# A nanobody against Armadillo repeat-containing protein 1

The starting design is a 118-residue nanobody that lays its three CDR loops against a largely helical surface of Armadillo repeat-containing protein 1.

Target sequence: MASAESDALAVVTQLKELASDPMNRRAIVQDQGCLPGLILFLDHSNPQVVYAALLAIRYLAECRANREKLKEELGMMVSLQKVLDQAAGVCVRTLC

Starting nanobody: QVQLQESGGGLVQAGGSLRLSCAASGTTETPLMAGWYRQAPGKEREFVATILTSGVSNYADSVKGRFTISRDNAKNTVYLQMNSLKPEDTAVYYCAVGYYGSGGTLYWGQGTQVTVSS

Modelled complex:
Amino acid sequence: MASAESDALAVVTQLKELASDPMNRRAIVQDQGCLPGLILFLDHSNPQVVYAALLAIRYLAECRANREKLKEELGMMVSLQKVLDQAAGVCVRTLC
Amino acid sequence: QVQLQESGGGLVQAGGSLRLSCAASGTTETPLMAGWYRQAPGKEREFVATILTSGVSNYADSVKGRFTISRDNAKNTVYLQMNSLKPEDTAVYYCAVGYYGSGGTLYWGQGTQVTVSS
């Protein structure tokens, strides 16, 4: 059907759109699969997927109650450091 | 291997309602995300609605207020309730699901035709 790259972009785009609404942010972070999925997208080879995942995480972090859960996801901190080491134009200032 | 079977499509007059179902088999995992997309003849596939495991959902602007996505985790099934149908809603509707361990890969159904006559 669609390529794996276009599918990943579709999924992360919807996560970003959902996270852009302040009313959704707590539920998204408390969802069993959403943070692990975002962590996987940070390792994606397509920079558009990585950028959308970073935006989704930034939106979720704007809810102050979510920030500790975001930090507790050990895999997320490792993936953010990898993106910072590799990308010149992308910065996750809210979490760094 | 995950397999998706859509049902519930058909021909309906404008103003009418249809309920689409998408049953998943071949896995016991709860999907991270489930959704509906549609493709009209000669057009690119477009997003319709999505729902997360938590029940958080989003809709395309063109269907907001008329369509409702829902899920039944016990039946491993996702639904799209379509009310106030318009001829512009005519398309093949595809369900898609993604699992967090899949790296963003979506599994797609074969599609079900919805035709709305005026």
């Amino acid at each position: 059907m669609a390529s794996a790259e276009s599918d990943a972009l579709a999924v992360v785009t919807q996560l970003k759109e959902l996270a852009s609404d302040p009313m959704n942010r707590r539920a998204i972070v408390q969802d069993q699969g959403c943070l692990p999925g975002l962590i996987l997208f940070l390792d994606h080879s397509n920079p558009q997927v990585v950028y959308a995942a970073l935006l989704a995480i930034r939106y979720l972090a704007e809810c102050r109650a979510n920030r500790e859960k975001l930090k507790e996801e050990l895999g997320m901190m490792v993936s953010l450091q990898k993106v910072l080491d590799q990308a010149a134009g992308v910065c996750v200032r809210t979490l760094c | 291997q995950v397999q998706l079977q859509e049902s519930g499509g058909g021909l309906v007059q404008a103003g009418g309602s249809l309920r689409l179902s998408c049953a998943a088999s071949g896995t016991t995992e709860t999907p991270l995300m489930a959704g509906w997309y549609r493709q009209a003849p000669g057009k690119e596939r477009e997003f319709v609605a999505t729902i997360l495991t938590s029940g958080v959902s989003n809709y395309a602007d063109s269907v907001k207020g008329r369509f409702t996505i829902s899920r039944d985790n016990a039946k491993n099934t996702v639904y799209l309730q379509m009310n106030s149908l318009k001829p512009e809603d005519t398309a093949v509707y595809y369900c898609a699901v993604g699992y967090y361990g899949s790296g963003g890969t979506l599994y797609w159904g074969q599609g079900t035709q919805v035709t709305v006559s005026s």

All structures and outcomes here are computed predictions, untested by experiment. Numbering is sequential along each chain, not by an antibody scheme.

In CDR1, Leu32 rests on target Gly33 and Cys34, and Met33 on target Val11, Gln14 and Leu15. CDR2 reaches the target around Leu18, Asn24 and Asp31, while CDR3 spans from target Asp7 to Pro36. Each candidate alters the running best, initially this design, and substitutions always name binder residues.

## 1. Gly98Phe and Tyr100Val

In CDR3, Gly98 has no steady contact, while Tyr100 lies on target Gly33 and Pro36. Would Gly98Phe with Tyr100Val strengthen the binder's grip?

Result: Yes, predicted binding strengthens, and this becomes the running best. Phe98 meets target Val11 and Phe41, and Val100 adds target Gly37 to the tyrosine's contacts. Covering nonpolar surface plausibly outweighs losing backbone hydrogen bonds to target Asp7 and Ala8, though neither substitution can be credited alone.

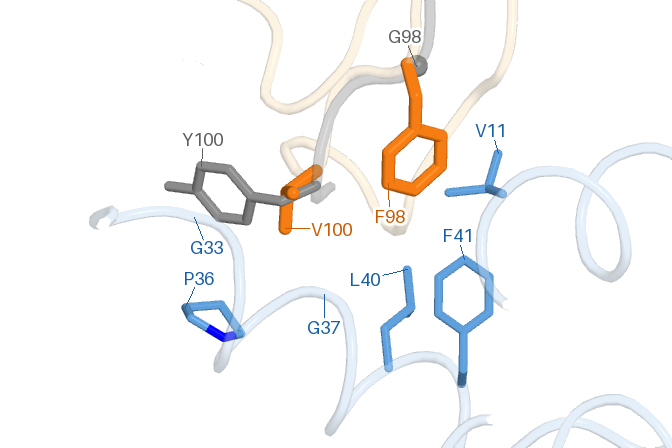
Gly98Phe and Tyr100Val, with old side chains gray, new ones orange, and target residues including Val11, Pro36 and Phe41 blue. Here and below, any dashes link polar atoms that lie close in one sampled model; the text counts only contacts that most of the models share.

## 2. Leu32Val and Leu52Phe

Binder Leu32 touches target Gly33 and Cys34, and CDR2's Leu52 touches target Leu18 and Cys34. Should Leu32Val with Leu52Phe be considered a gain-of-binding variant?

Result: No, it is predicted to lose binding heavily and is dropped. No reliable pose emerges, so contacts cannot show whether the shorter valine or the bulkier ring is responsible.

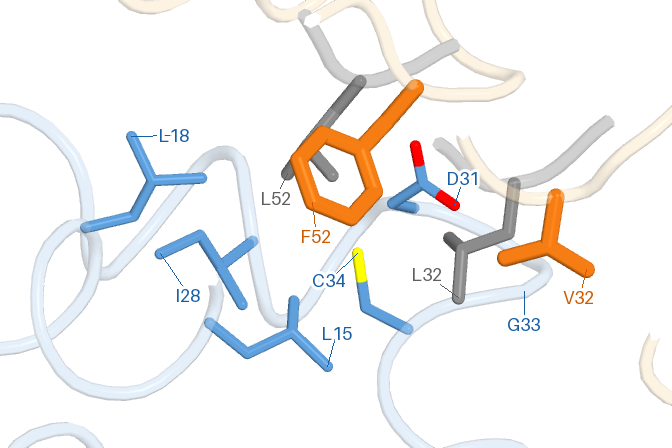
Leu32Val and Leu52Phe with target Leu18, Gly33 and Cys34.

## 3. Leu52Val and Val56Pro

In CDR2, Leu52 sits against target Leu18 and Cys34, and Val56 against target Asn24. Would Leu52Val with Val56Pro likely compromise the binder's hold?

Result: Unlikely; the modelled hold stays about the same, and candidate 1 remains the running best. Val52 only grazes the target, but Pro56 adds target Ala27, and binder Ser54 gains a hydrogen bond to that alanine's backbone. Gains and losses may cancel.

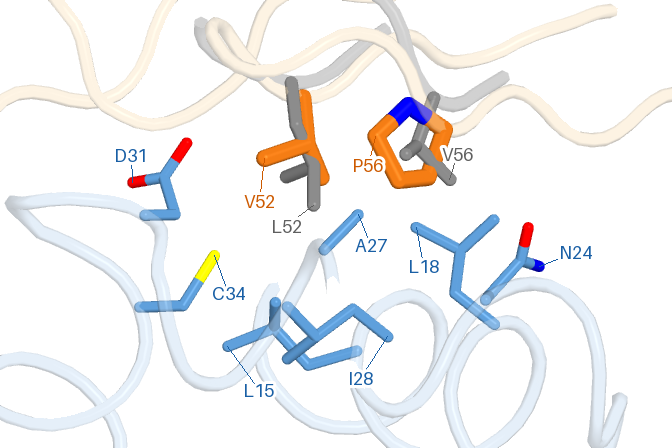
Leu52Val and Val56Pro with target Leu18, Asn24, Ala27 and Cys34.

## 4. Leu106Thr

CDR3's Leu106 leans on target Asp7 and Val11. Would Leu106Thr strengthen how the binder grips the target?

Result: No, predicted binding stays roughly where it was, and leucine is kept. The smaller, more polar threonine retains target Asp7 but lets go of Val11, suggesting that this particular contact contributes little.

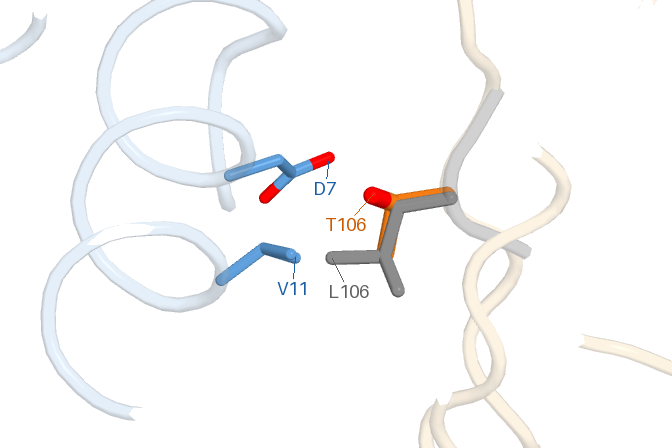
Leu106Thr with target Asp7 and Val11.

## 5. Leu32Arg and Thr50Asn

Binder Leu32 covers target Gly33 and Cys34, while CDR2's Thr50 meets target Gln14. Should Leu32Arg with Thr50Asn count as a gain of binding?

Result: No, computed binding falls sharply, and the pair is discarded. The binder cannot be placed with confidence. Burying a charge where leucine sat could be costly, but the asparagine may also contribute.

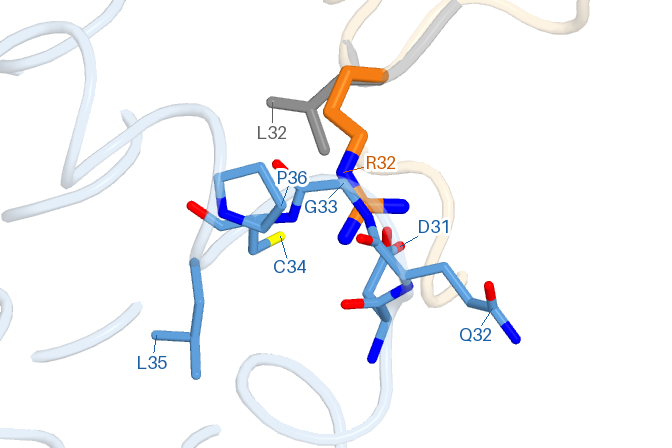
Leu32Arg, laid onto the earlier design's pose, with target Asp31, Gly33 and Cys34.

## 6. Leu32Tyr and Val56Ser

Binder Leu32 still contacts target Gly33 and Cys34, and binder Val56 target Asn24. Would Leu32Tyr with Val56Ser likely compromise the hold?

Result: Yes, severely, in the prediction, so neither is kept. No dependable pose is found. Both substitutions put hydroxyls at nonpolar positions, and one possibility is that these lack hydrogen-bond partners.

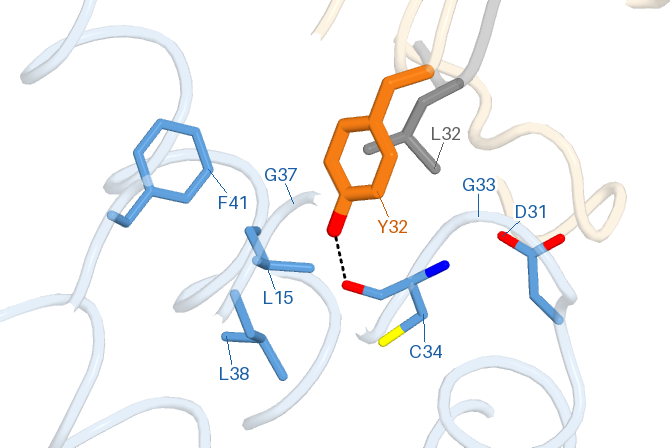
Leu32Tyr with target Leu15, Gly33, Cys34 and Leu38.

## 7. Val56Ile and Phe98Leu

Binder Val56 touches target Asn24, and binder Phe98 bridges target Val11 and Phe41. Would Val56Ile with Phe98Leu strengthen the grip?

Result: No, the predicted grip is far weaker, and candidate 1 stands. The pose becomes uncertain although both side chains stay hydrophobic, which suggests that size and shape matter too.

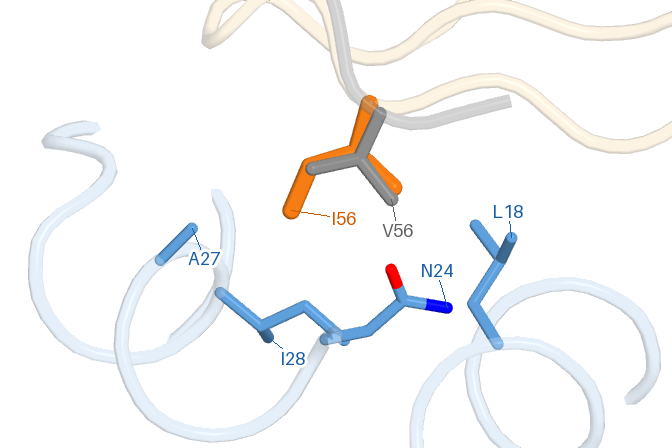
Val56Ile with target Asn24, Ala27 and Ile28.

## 8. Gly104Arg and Leu106Tyr

In CDR3, Gly104 just brushes target Leu40, and Leu106 rests on target Asp7 and Val11. Should Gly104Arg with Leu106Tyr be considered a gain-of-binding variant?

Result: No, a large loss of binding is predicted, and the pair is dropped. Arg104 grazes target Asp7, Tyr106 adds target Ala8, and binder Trp108 reaches target Met1. These contacts do not explain the loss; perhaps the loop needs glycine's flexibility or has little room for bulk.

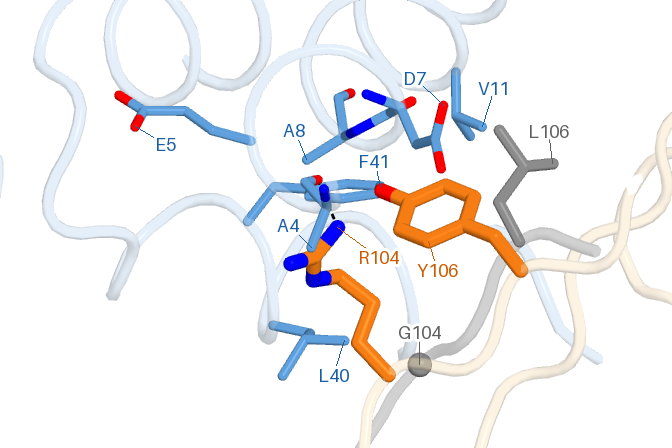
Gly104Arg and Leu106Tyr with target Asp7, Ala8, Val11 and Leu40.

## 9. Leu32Phe

Binder Leu32 lies over target Gly33 and Cys34. Would Leu32Phe likely compromise the binder's hold?

Result: Unlikely; the hold is predicted to tighten, making this the running best. Phe32 keeps both contacts and adds target Leu15 and Asp31. Nearby, binder Leu52 trades target Cys34 for Ile28, and binder Val100 leaves target Gly37.

This substitution comes alone, so it earns the credit. A flat, nonpolar ring probably suits the helix surface that a glycine leaves open. Valine's short reach, arginine's charge and tyrosine's hydroxyl may fit less well, though each came with a second substitution.

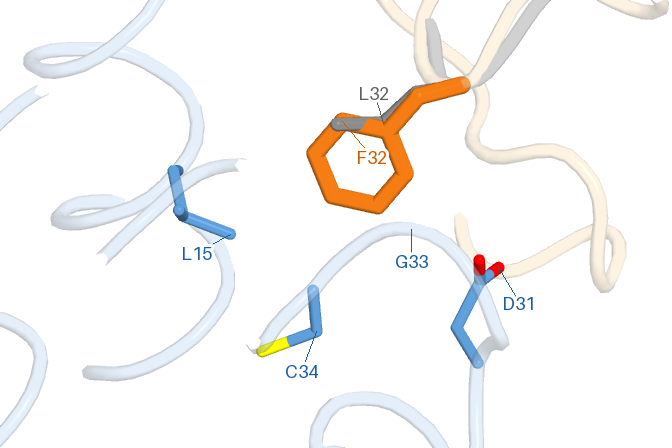
Leu32Phe with target Leu15, Asp31, Gly33 and Cys34.

## 10. Phe32Leu and Val56Ile

Binder Phe32 contacts target Leu15, Asp31, Gly33 and Cys34, while binder Val56 now meets target Asn24 and Ile28. Would Phe32Leu with Val56Ile strengthen the grip?

Result: No, the modelled grip weakens, and candidate 9 stands. Ile56 adds target Ala27, but Leu32 gives up target Leu15 and Asp31, and binder Thr53 loses its backbone hydrogen bond to that aspartate. Removing the ring is the likely cause.

This candidate keeps a defined pose and differs from candidate 7 only in having phenylalanine at binder position 98. That points to Phe98Leu as the damaging substitution there.

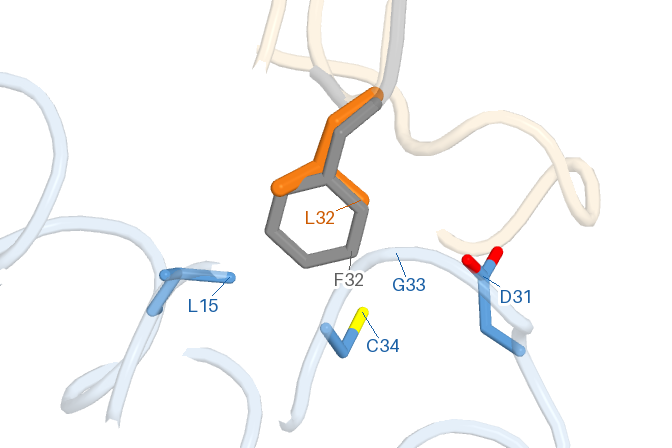
Phe32Leu with target Leu15, Asp31, Gly33 and Cys34.

## 11. Thr53Ser and Ser54Gly

CDR2's Thr53 and Ser54 both hydrogen-bond to target Asp31 through their backbones, and the serine also uses its side chain. Should Thr53Ser with Ser54Gly count as a gain of binding?

Result: No, the predicted effect is neutral, and neither is adopted. Both backbone bonds survive, and Ser53 supplies a side-chain bond to target Asp31, apparently replacing the one lost next door.

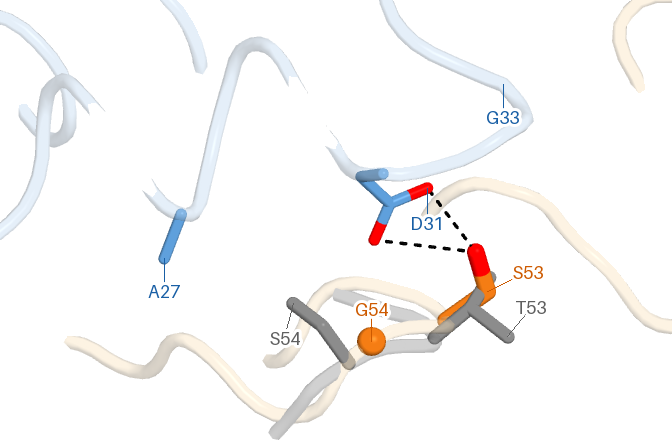
Thr53Ser and Ser54Gly with target Ala27, Asp31 and Gly33.

## 12. Ser102Gly

CDR3's Ser102 has no lasting contact with the target. Would Ser102Gly likely compromise the hold?

Result: Unlikely; the computed hold is about the same, and serine stays. Glycine finds no steady partner either, so this side chain probably matters little to the interface.

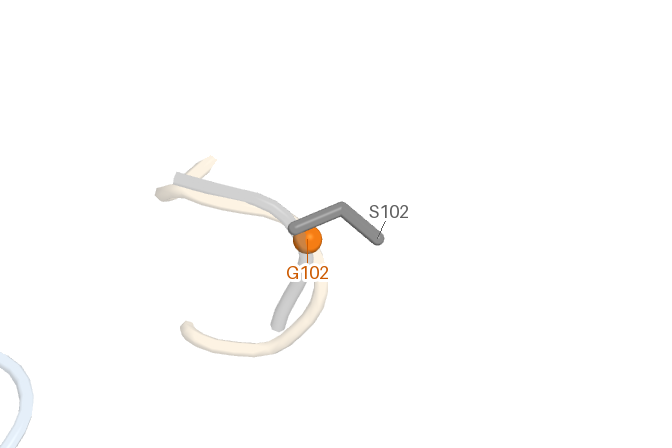
Ser102Gly, with no target residue near enough to draw.

## 13. Thr50Ile and Ser57Lys

In CDR2, Thr50 now rests on target Gln14 and Leu18, and Ser57 skims that same leucine. Would Thr50Ile with Ser57Lys strengthen the grip?

Result: No, predicted binding weakens, and the pair is dropped. Ile50 keeps target Gln14 but loses Leu18, which Lys57 still only skims. The smaller threonine may fit better, although the lysine's effect cannot be separated.

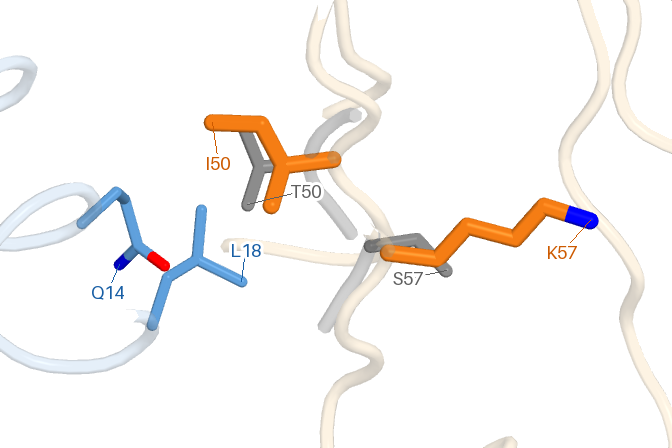
Thr50Ile and Ser57Lys with target Gln14 and Leu18.

## 14. Pro31Ala and Asn58Arg

CDR1's Pro31 makes no steady contact, and CDR2's Asn58 touches target Leu18. Should Pro31Ala with Asn58Arg be considered a gain-of-binding variant?

Result: Yes, it is predicted to gain binding and becomes the running best. Arg58 keeps target Leu18, lies against Glu17 and hydrogen-bonds to Gln14. Its long stem and positive tip plausibly suit this mixed nonpolar and acidic patch. Ala31 still has no steady contact, but could help through loop shape.

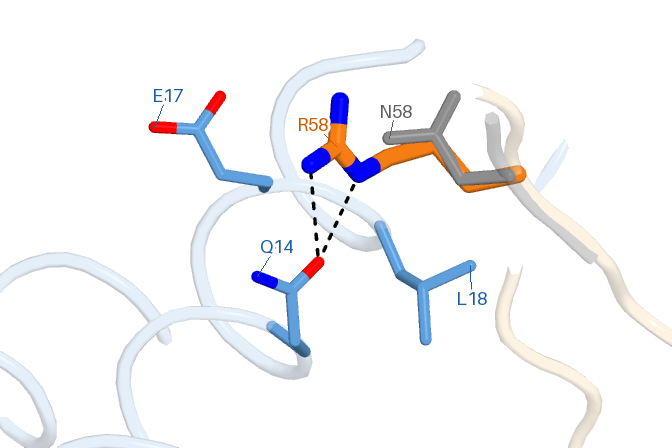
Asn58Arg with target Gln14, Glu17 and Leu18.

## 15. Thr53Arg and Val100Lys

Binder Thr53 bonds through its backbone to target Asp31, and binder Val100 sits on target Pro36. Would Thr53Arg with Val100Lys likely compromise the hold?

Result: Yes, the expected hold is far weaker, and candidate 14 stands. Lys100 keeps target Pro36 and Arg53 forms a salt bridge with target Asp31, but binder positions 53 and 54 both lose their backbone bonds to it. The salt bridge may be poor compensation, and the lysine may carry its own cost.

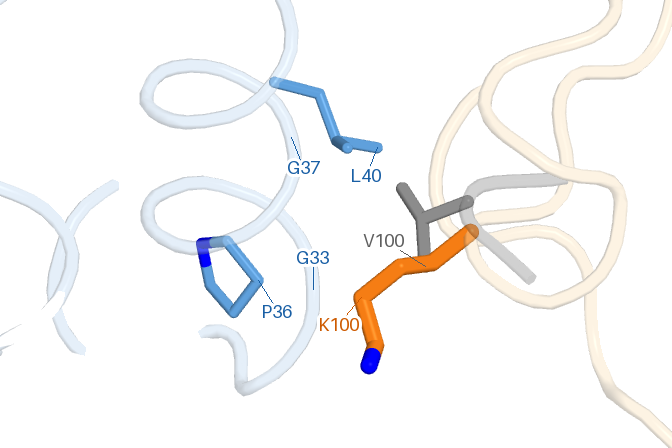
Val100Lys with target Gly33, Pro36 and Gly37.

## 16. Met33Gly

CDR1's Met33 nestles among target Val11, Gln14 and Leu15. Would Met33Gly strengthen the grip?

Result: No, predicted binding drops steeply, and methionine stays. No trustworthy pose remains. Removing the side chain probably leaves a gap against the target helix and may also loosen the loop.

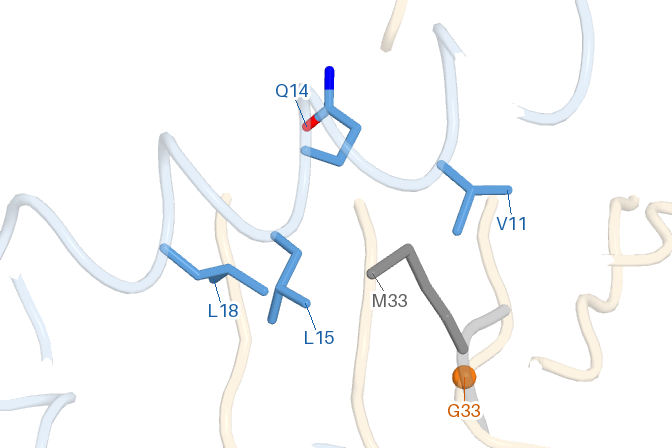
Met33Gly with target Val11, Gln14 and Leu15.

## What the target wants

The overall best is candidate 14, carrying Pro31Ala, Leu32Phe, Asn58Arg, Gly98Phe and Tyr100Val. It is predicted to bind far better than the starting design, with a confidently modelled interface.

Final nanobody: QVQLQESGGGLVQAGGSLRLSCAASGTTETAFMAGWYRQAPGKEREFVATILTSGVSRYADSVKGRFTISRDNAKNTVYLQMNSLKPEDTAVYYCAVFYVGSGGTLYWGQGTQVTVSS

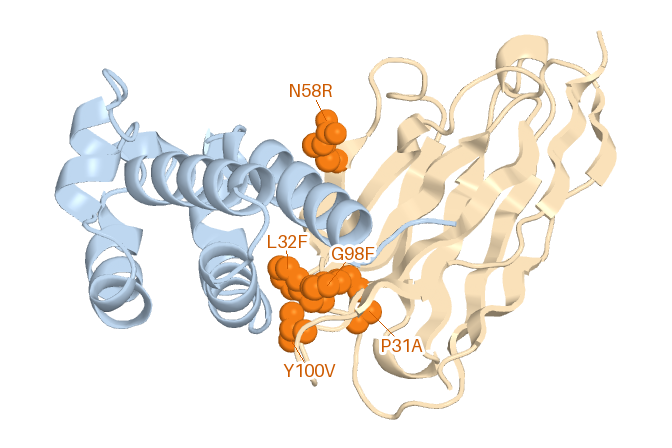
The final complex, with the target pale blue, the binder pale orange and side chains that differ from the start as orange spheres.

The predictions favor a nonpolar core on the binder: Phe32 over target Gly33 and Cys34, Met33 against target Val11, Gln14 and Leu15, and Phe98 on target Val11 and Phe41. Around it, they favor small residues at binder positions 53 and 54 that keep their backbone bonds to target Asp31. On the evidence of paired substitutions, they also favor binder Arg58 beside target Gln14 and Glu17, binder Thr50 by target Leu18, and binder Val100 on target Pro36.

Binder positions 102 and 106 tolerate the smaller residues tried. The predictions argue against shrinking the core side chains and, less certainly, against polar groups at binder position 32 or long, charged residues at 53, 100 and 104.